Engineer: The target is the ribonuclease P protein component of Spirochaeta thermophila: MKRSLTKKERLARPKDIQRLFLEGRKVRVKGAGLTFIENGRDYCRILFVVPRSIKSKVERNRLKRVARECVRLQKDLLPPGYDLALILFPGDYLYEARMEQFRSLLKAAELVGEMDRIS

The starting binder is an antibody Fv: VH: QVQLVQSGAEVKKPGSSVKVSCKASGYTFTNYAMNWVRQAPGQGLEWMGEIDPEKDKTYYNEKFKAKATITADKSTSTAYMELSSLRSEDTAVYYCARYLGPGSPAFDYWGQGTTVTVSS VL: DIQMTQSPSSLSASVGDRVTITCRASQDIKKRLNWYQQKPGKAPKLLIYYAKVLQSGVPSRFSGSGSGTDFTFTISSLQPEDIATYFCQQSYKSPLTFGGGTKVEIK

The predicted pose of the binder on its target:
Amino acid sequence: MKRSLTKKERLARPKDIQRLFLEGRKVRVKGAGLTFIENGRDYCRILFVVPRSIKSKVERNRLKRVARECVRLQKDLLPPGYDLALILFPGDYLYEARMEQFRSLLKAAELVGEMDRIS
Amino acid sequence: QVQLVQSGAEVKKPGSSVKVSCKASGYTFTNYAMNWVRQAPGQGLEWMGEIDPEKDKTYYNEKFKAKATITADKSTSTAYMELSSLRSEDTAVYYCARYLGPGSPAFDYWGQGTTVTVSS
Amino acid sequence: DIQMTQSPSSLSASVGDRVTITCRASQDIKKRLNWYQQKPGKAPKLLIYYAKVLQSGVPSRFSGSGSGTDFTFTISSLQPEDIATYFCQQSYKSPLTFGGGTKVEIK
Repeated sequence: MKRSLTKKERLARPKDIQRLFLEGRKVRVKGAGLTFIENGRDYCRILFVVPRSIKSKVERNRLKRVARECVRLQKDLLPPGYDLALILFPGDYLYEARMEQFRSLLKAAELVGEMDRIS
Repeated sequence: QVQLVQSGAEVKKPGSSVKVSCKASGYTFTNYAMNWVRQAPGQGLEWMGEIDPEKDKTYYNEKFKAKATITADKSTSTAYMELSSLRSEDTAVYYCARYLGPGSPAFDYWGQGTTVTVSS
Repeated sequence: DIQMTQSPSSLSASVGDRVTITCRASQDIKKRLNWYQQKPGKAPKLLIYYAKVLQSGVPSRFSGSGSGTDFTFTISSLQPEDIATYFCQQSYKSPLTFGGGTKVEIK
């Protein structure tokens, strides 16, 4: 299965990002947050966010890289048609815990159904 | 080419059992859940249950939990459904169907169906 | 269990007509609603998933819409090969449930 994030799947335009944060729904779990809104397309667009409290450029880039990998490897869990922003909060979390944080956010957002546990 | 090929039609007497097979090809069998759906004559569709062949874990519609036993054999890429204590109301076409996945929560490929007729 | 109420149970229309089928869920299923086509003696074929996404290879005259409890399936211009029974199906909660079907015939 091909697990990549293409250019069209990037949420980049300032007005689209502003709409997401002004009008989107927000959910949180320990260590991570997700903001999301329907976009009217048949695919998702995603933004990776780092808290402003993280000043180190190295640490900011590391968190974005981890967030991107969590989504890339679990891309088939996303229903079509959402703009999303994923934020990873700092903490001593192993890679598998970050992967579970993303899945837990999808459950909290009601973006997965009961039957999706099977796949 | 994804293909689901089911075993042939069965005529059974009440009280007996039947085991329907569904052989998968053209994809990695353990990557997708396999489902069973029945259609009684002139009736709609009823979901019976599913198996995750990687984890060998099954989930049943409670309506069919005492009637059906769903299994899979990873080495032959084949799913099975056994129906026990057959009654005339078990007469139906039984389909296997592949679950596409959580991003596309639908049955994208179906077997051709197996007709089970229960008559005395 | 989530009840799926489909209407009409049958309809008859001319080639080229716009055909509309509705499906109502007994509770909120978000957008987890699929549409299948079944021709006599054949297995169902997936047309639309997640309320409005066309399956690969499905002609653009087929469309779907809705969310929550009320969903609509449309054939914009009915063709002779569209004679079939159409089913909706929710994939939100176990047990998965189907609508009763809509038989579409040509006048």

Where does it sit?

Analyst: Every structure and binding effect here is computed, not measured. Numbering runs sequentially along each chain, and residues without a VH or VL label are the target's. The Fv covers the stretch from D76 to P80 and the tail from E110 to R117. It meets acidic E38, E110 and D116 with basic side chains, while VH W47 and VL L96 touch M115.

Engineer: The first round is VH P102R/VL Y50P. Keep it or drop it?

Analyst: Drop it; predicted binding suffers badly. VH P102, in CDR-H3, rests against D76, L77 and D116, and VL Y50, in CDR-L2, lies against P79 and P80. The variant has no reliable pose. Losing either ring could matter, but their effects can't be separated.

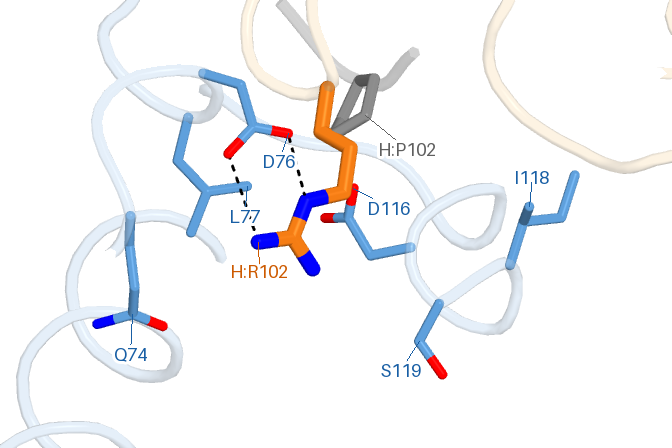
VH P102R near D76, L77 and D116, with the old side chain gray, the new one orange and target residues blue. Each close-up shows one of several predicted models, with close polar atoms joined by dashes; the discussion ignores those that don't recur across predictions.

Engineer: Which direction does binding move with VL S94R?

Analyst: Downward, in the prediction. VL S94, in CDR-L3, hydrogen-bonds to E114 through its backbone. Arginine might seem a natural partner for glutamate, but the variant can't be placed with confidence. Its long side chain may not fit there.

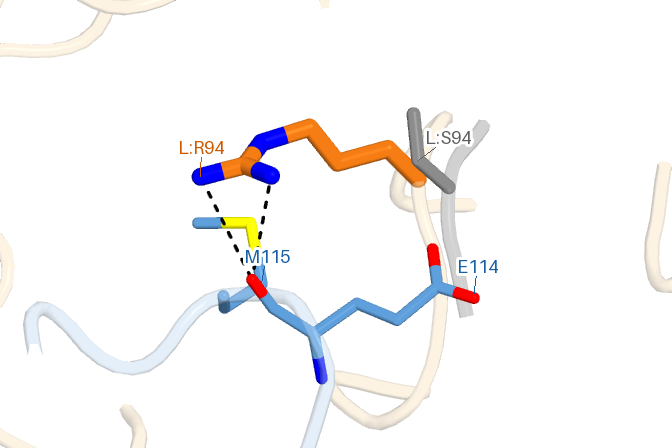
VL S94R beside E114 and M115.

Engineer: Does VH P102S weaken binding?

Analyst: Yes, it's predicted to. Proline's contacts with D76, L77 and D116 give way to an uncertain pose. Serine offers less nonpolar surface and frees a backbone that proline restrains, and either could explain the loss.

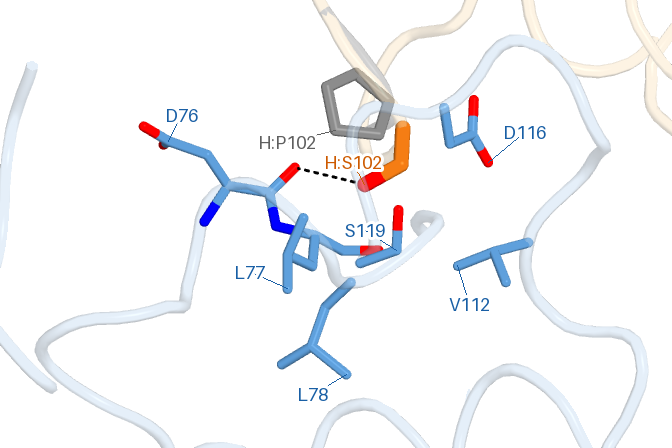
VH P102S among D76, L77, V112 and D116.

Engineer: Does VH G101P/VL S94T tend to improve binding or spoil it?

Analyst: It's expected to spoil it severely. VH G101 has no lasting target contact, VL S94 has its backbone bond to E114, and no dependable pose emerges for the variant. Proline could distort CDR-H3, or threonine's branch could crowd CDR-L3; this round can't tell which.

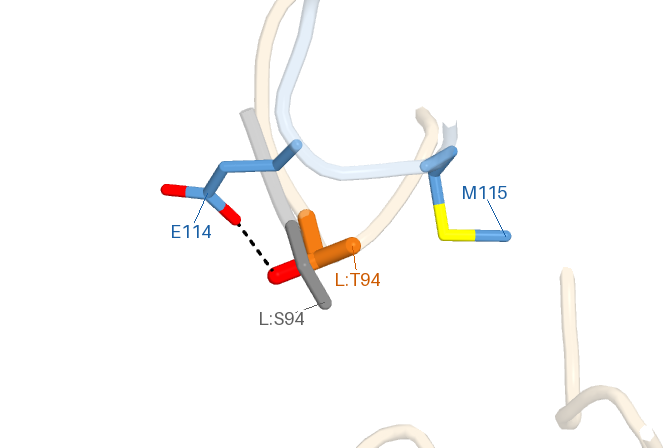
VL S94T next to E114 and M115.

Engineer: Would you keep VH P102L?

Analyst: No; computed binding falls. Leucine is nonpolar and might have replaced proline against L77, yet its pose is unresolved too. That suggests hydrophobicity alone isn't enough here.

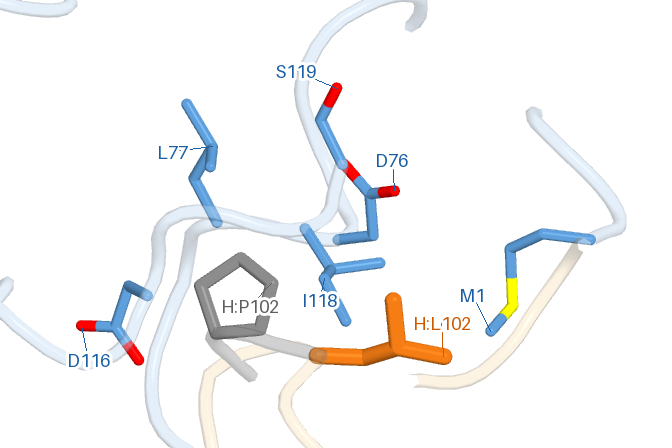
VH P102L with D76, L77 and D116 nearby.

Engineer: Which way does VL L96I move binding?

Analyst: Upward, as modelled, so it becomes the working design. Both side chains at this CDR-L3 position touch M115, and elsewhere VL Y50 gains a hydrogen bond to Y82. Isoleucine branches closer to the backbone, which may fit the flexible methionine better and subtly reseat the Fv.

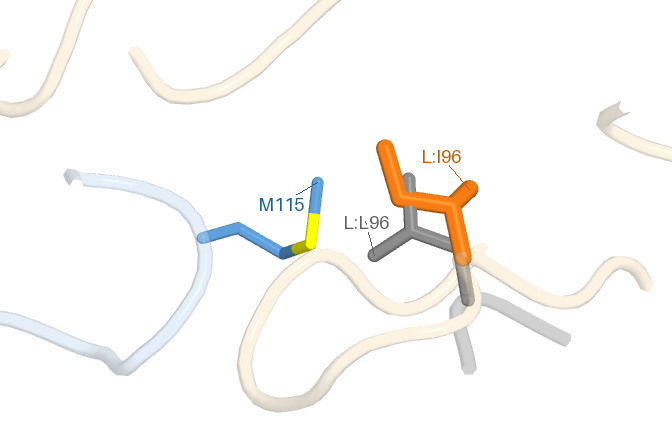
VL L96I against M115.

Engineer: Does VH G103V weaken binding relative to that design?

Analyst: Yes, by the prediction. The backbone hydrogen bond between this CDR-H3 residue and D76 survives, and valine adds contact with D76. But VL Y50 loses its bond and packing with Y82, and VL V53 leaves P80. A small local gain apparently costs more at CDR-L2.

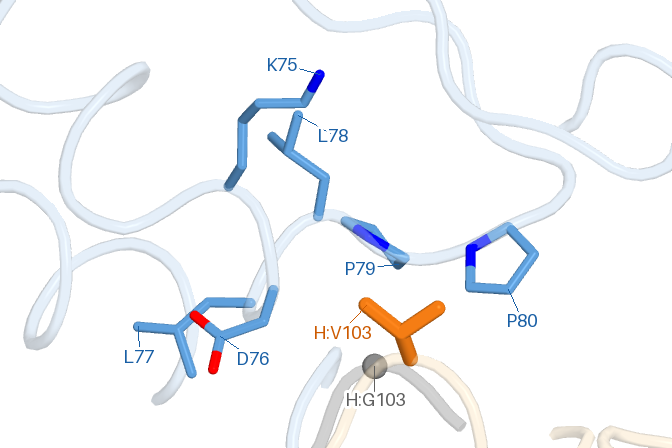
VH G103V alongside D76, L77, L78 and P79.

Engineer: Does VH E50W/VL K31F help or hurt?

Analyst: It's predicted to hurt a great deal. In the working design, VH E50 in CDR-H2 forms a salt bridge with R117, and VL K31 in CDR-L1 forms one with E38. Aromatic rings can make neither, and the variant has no trustworthy pose. Lost charge pairing is a plausible cause, though neither change is tested alone.

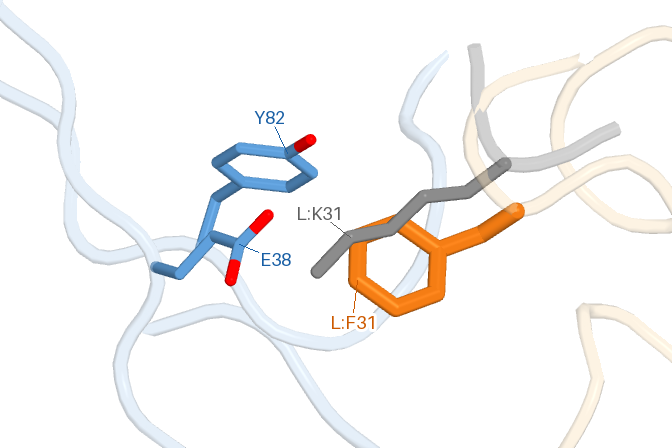
VL K31F near E38 and Y82.

Engineer: Keep or drop VH P102M?

Analyst: Drop it; modelled binding falls steeply. Proline sits against L77 and D116, whereas methionine leaves the pose in doubt. With serine and leucine also failing, I infer that proline's compact ring or its hold on the loop is what counts.

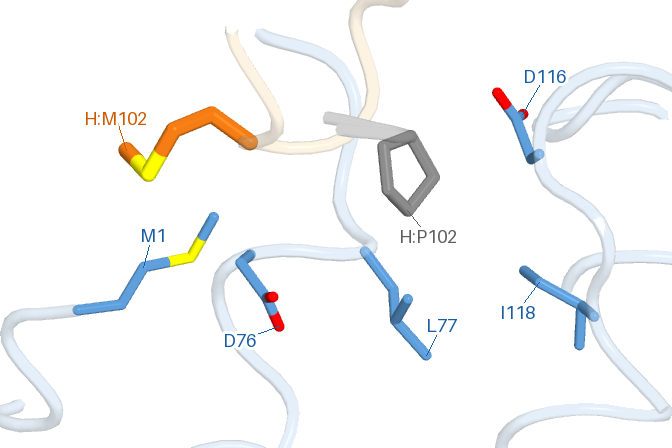
VH P102M laid onto the earlier design's pose, near D76, L77 and D116.

Engineer: Where does binding go with VH G103Y/VL R32A?

Analyst: Far downward, in the computation. VH G103 has its backbone bond to D76. VL R32, in CDR-L1, bonds to the L111 backbone, lies along V112 and G113, and pairs with D116. Alanine has neither that reach nor that charge, and no firm pose is found. The tyrosine arrives with it, so this round can't assign blame.

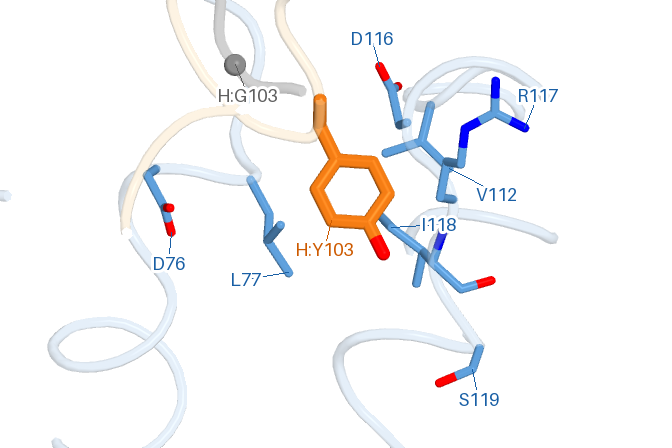
VH G103Y laid onto the earlier design's pose, near D76, L77 and D116.

Engineer: Does VH S104Q/VL V53H weaken binding?

Analyst: No, it's predicted to strengthen it greatly, and both changes enter the working design. In CDR-L2, VL V53 only touches D42 and P80. Histidine keeps the P80 contact and hydrogen-bonds to D42, suiting a spot with both a ring and a carboxylate. VH position 104, in CDR-H3, has no persistent target contact before or after. The histidine offers the visible explanation, but glutamine could contribute through loop shape.

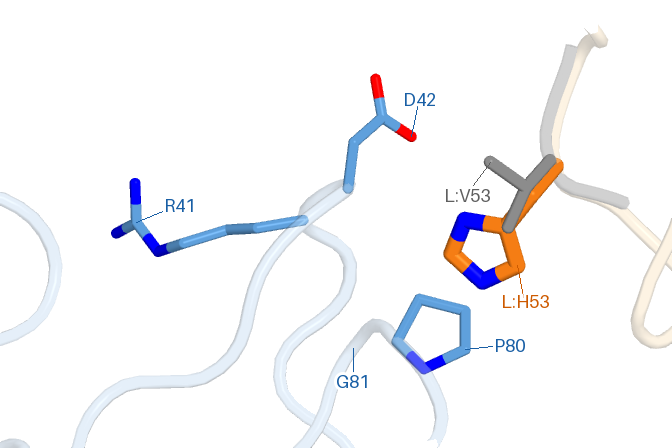
VL V53H beside R41, D42 and P80.

Engineer: Does VL H53K improve on that or spoil it?

Analyst: It tends to spoil predicted binding, so histidine stays. Lysine still touches P80, trades the D42 hydrogen bond for a salt bridge, and bonds to the R41 backbone. Those contacts look favorable and don't explain the loss. Perhaps immobilizing a flexible, charged chain near R41 costs more than it returns.

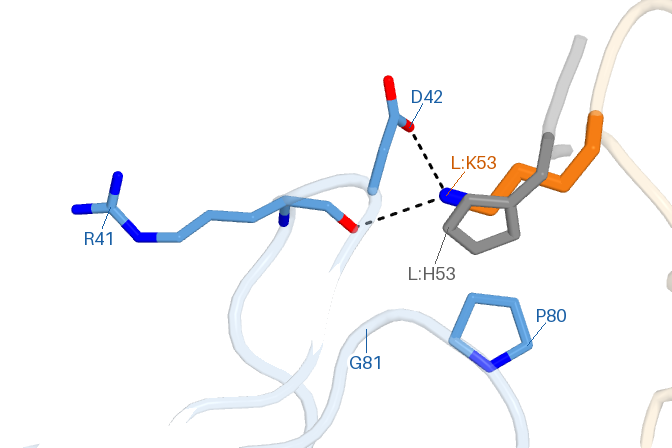
VL H53K beside R41, D42 and P80.

Engineer: Would you keep VH G103Y on its own?

Analyst: Either way; predicted binding hardly shifts, and glycine remains. Tyrosine contacts M1 and D76, and VH P102 reaches V112, but the backbone bond to D76 and the VL Y50 bond to Y82 disappear. Gains and losses seem to cancel. This points to VL R32A as the likelier cause of the earlier large drop, although the working design has changed since.

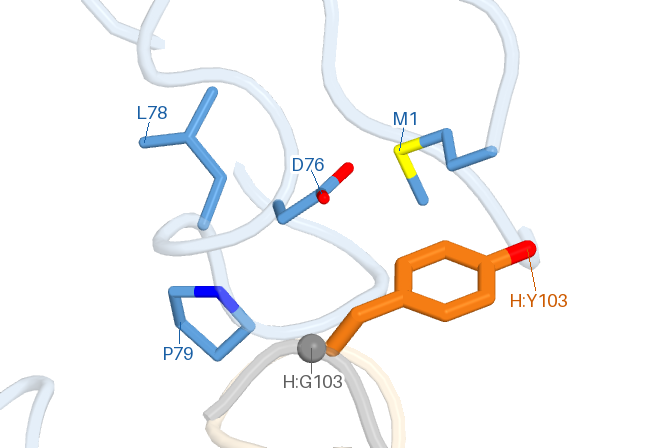
VH G103Y near M1, D76, L78 and P79.

Engineer: Which direction does VL Y92W take binding?

Analyst: Upward, according to the prediction, and it joins the working design. This CDR-L3 residue keeps its backbone bond to E114 and its contact with G113, and the larger ring extends to E110. VH P102 gains contact with V112 as VL R32 loses it. Glycine leaves the target's backbone exposed, which probably suits a broad, flat ring.

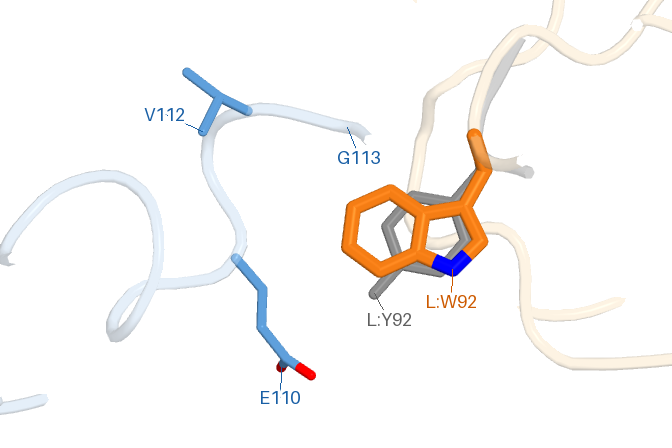
VL Y92W over E110, V112 and G113.

Engineer: Does VH F29L weaken binding?

Analyst: No, computed binding looks essentially unaffected, and phenylalanine stays. Neither side chain at this CDR-H1 position makes steady contact with the target, so little effect is unsurprising.

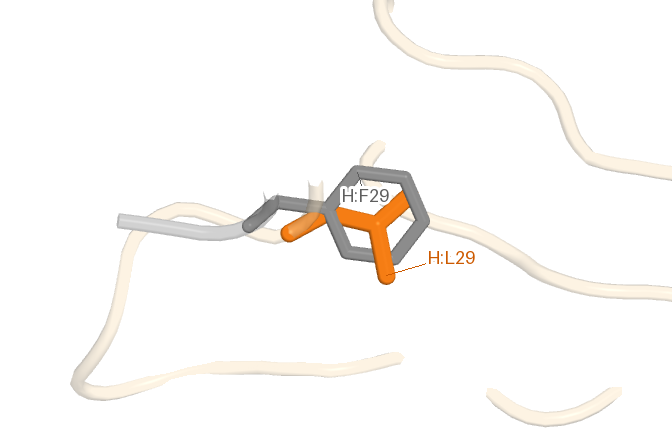
VH F29L, with no target residue close enough to be drawn.

Engineer: Which design comes out best overall?

Analyst: The one carrying VH S104Q with VL V53H/Y92W/L96I. It is predicted to bind far better than the start, with a confidently modelled interface. Its sequence is: VH: QVQLVQSGAEVKKPGSSVKVSCKASGYTFTNYAMNWVRQAPGQGLEWMGEIDPEKDKTYYNEKFKAKATITADKSTSTAYMELSSLRSEDTAVYYCARYLGPGQPAFDYWGQGTTVTVSS VL: DIQMTQSPSSLSASVGDRVTITCRASQDIKKRLNWYQQKPGKAPKLLIYYAKHLQSGVPSRFSGSGSGTDFTFTISSLQPEDIATYFCQQSWKSPITFGGGTKVEIK

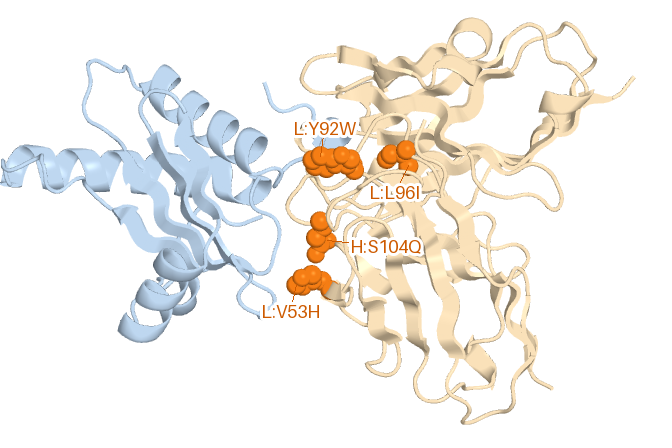
The whole final complex, with the target pale blue, the binder pale orange and side chains that differ from the start as orange spheres.

Engineer: So what does this target want from a binder?

Analyst: The predictions favor complementary charges: VL K30 for E110, VL K31 and VL K52 for E38, VL R32 for D116, and VH E50 for R117. Along the tail, they favor a broad aromatic at VL 92 over E110 and G113, with backbone bonds from VL 92 and VL 94 to E114. M115 takes nonpolar neighbors: isoleucine at VL 96, VH W47, and VH Y99, which also bonds to D116.

Around D42, P80 and Y82, they favor rings that can hydrogen-bond, namely VL Y50 and VL H53, the latter introduced together with VH Q104. In CDR-H3, they favor proline at VH 102 against L77, V112 and D116. Glycine serves at VH 103, where tyrosine is tolerated but valine is not.

They argue against replacing VH P102, and against adding positive charge just because an acid is near, as VL S94R and VL H53K show. Removing existing salt bridges also looks costly, though that evidence comes only from paired changes.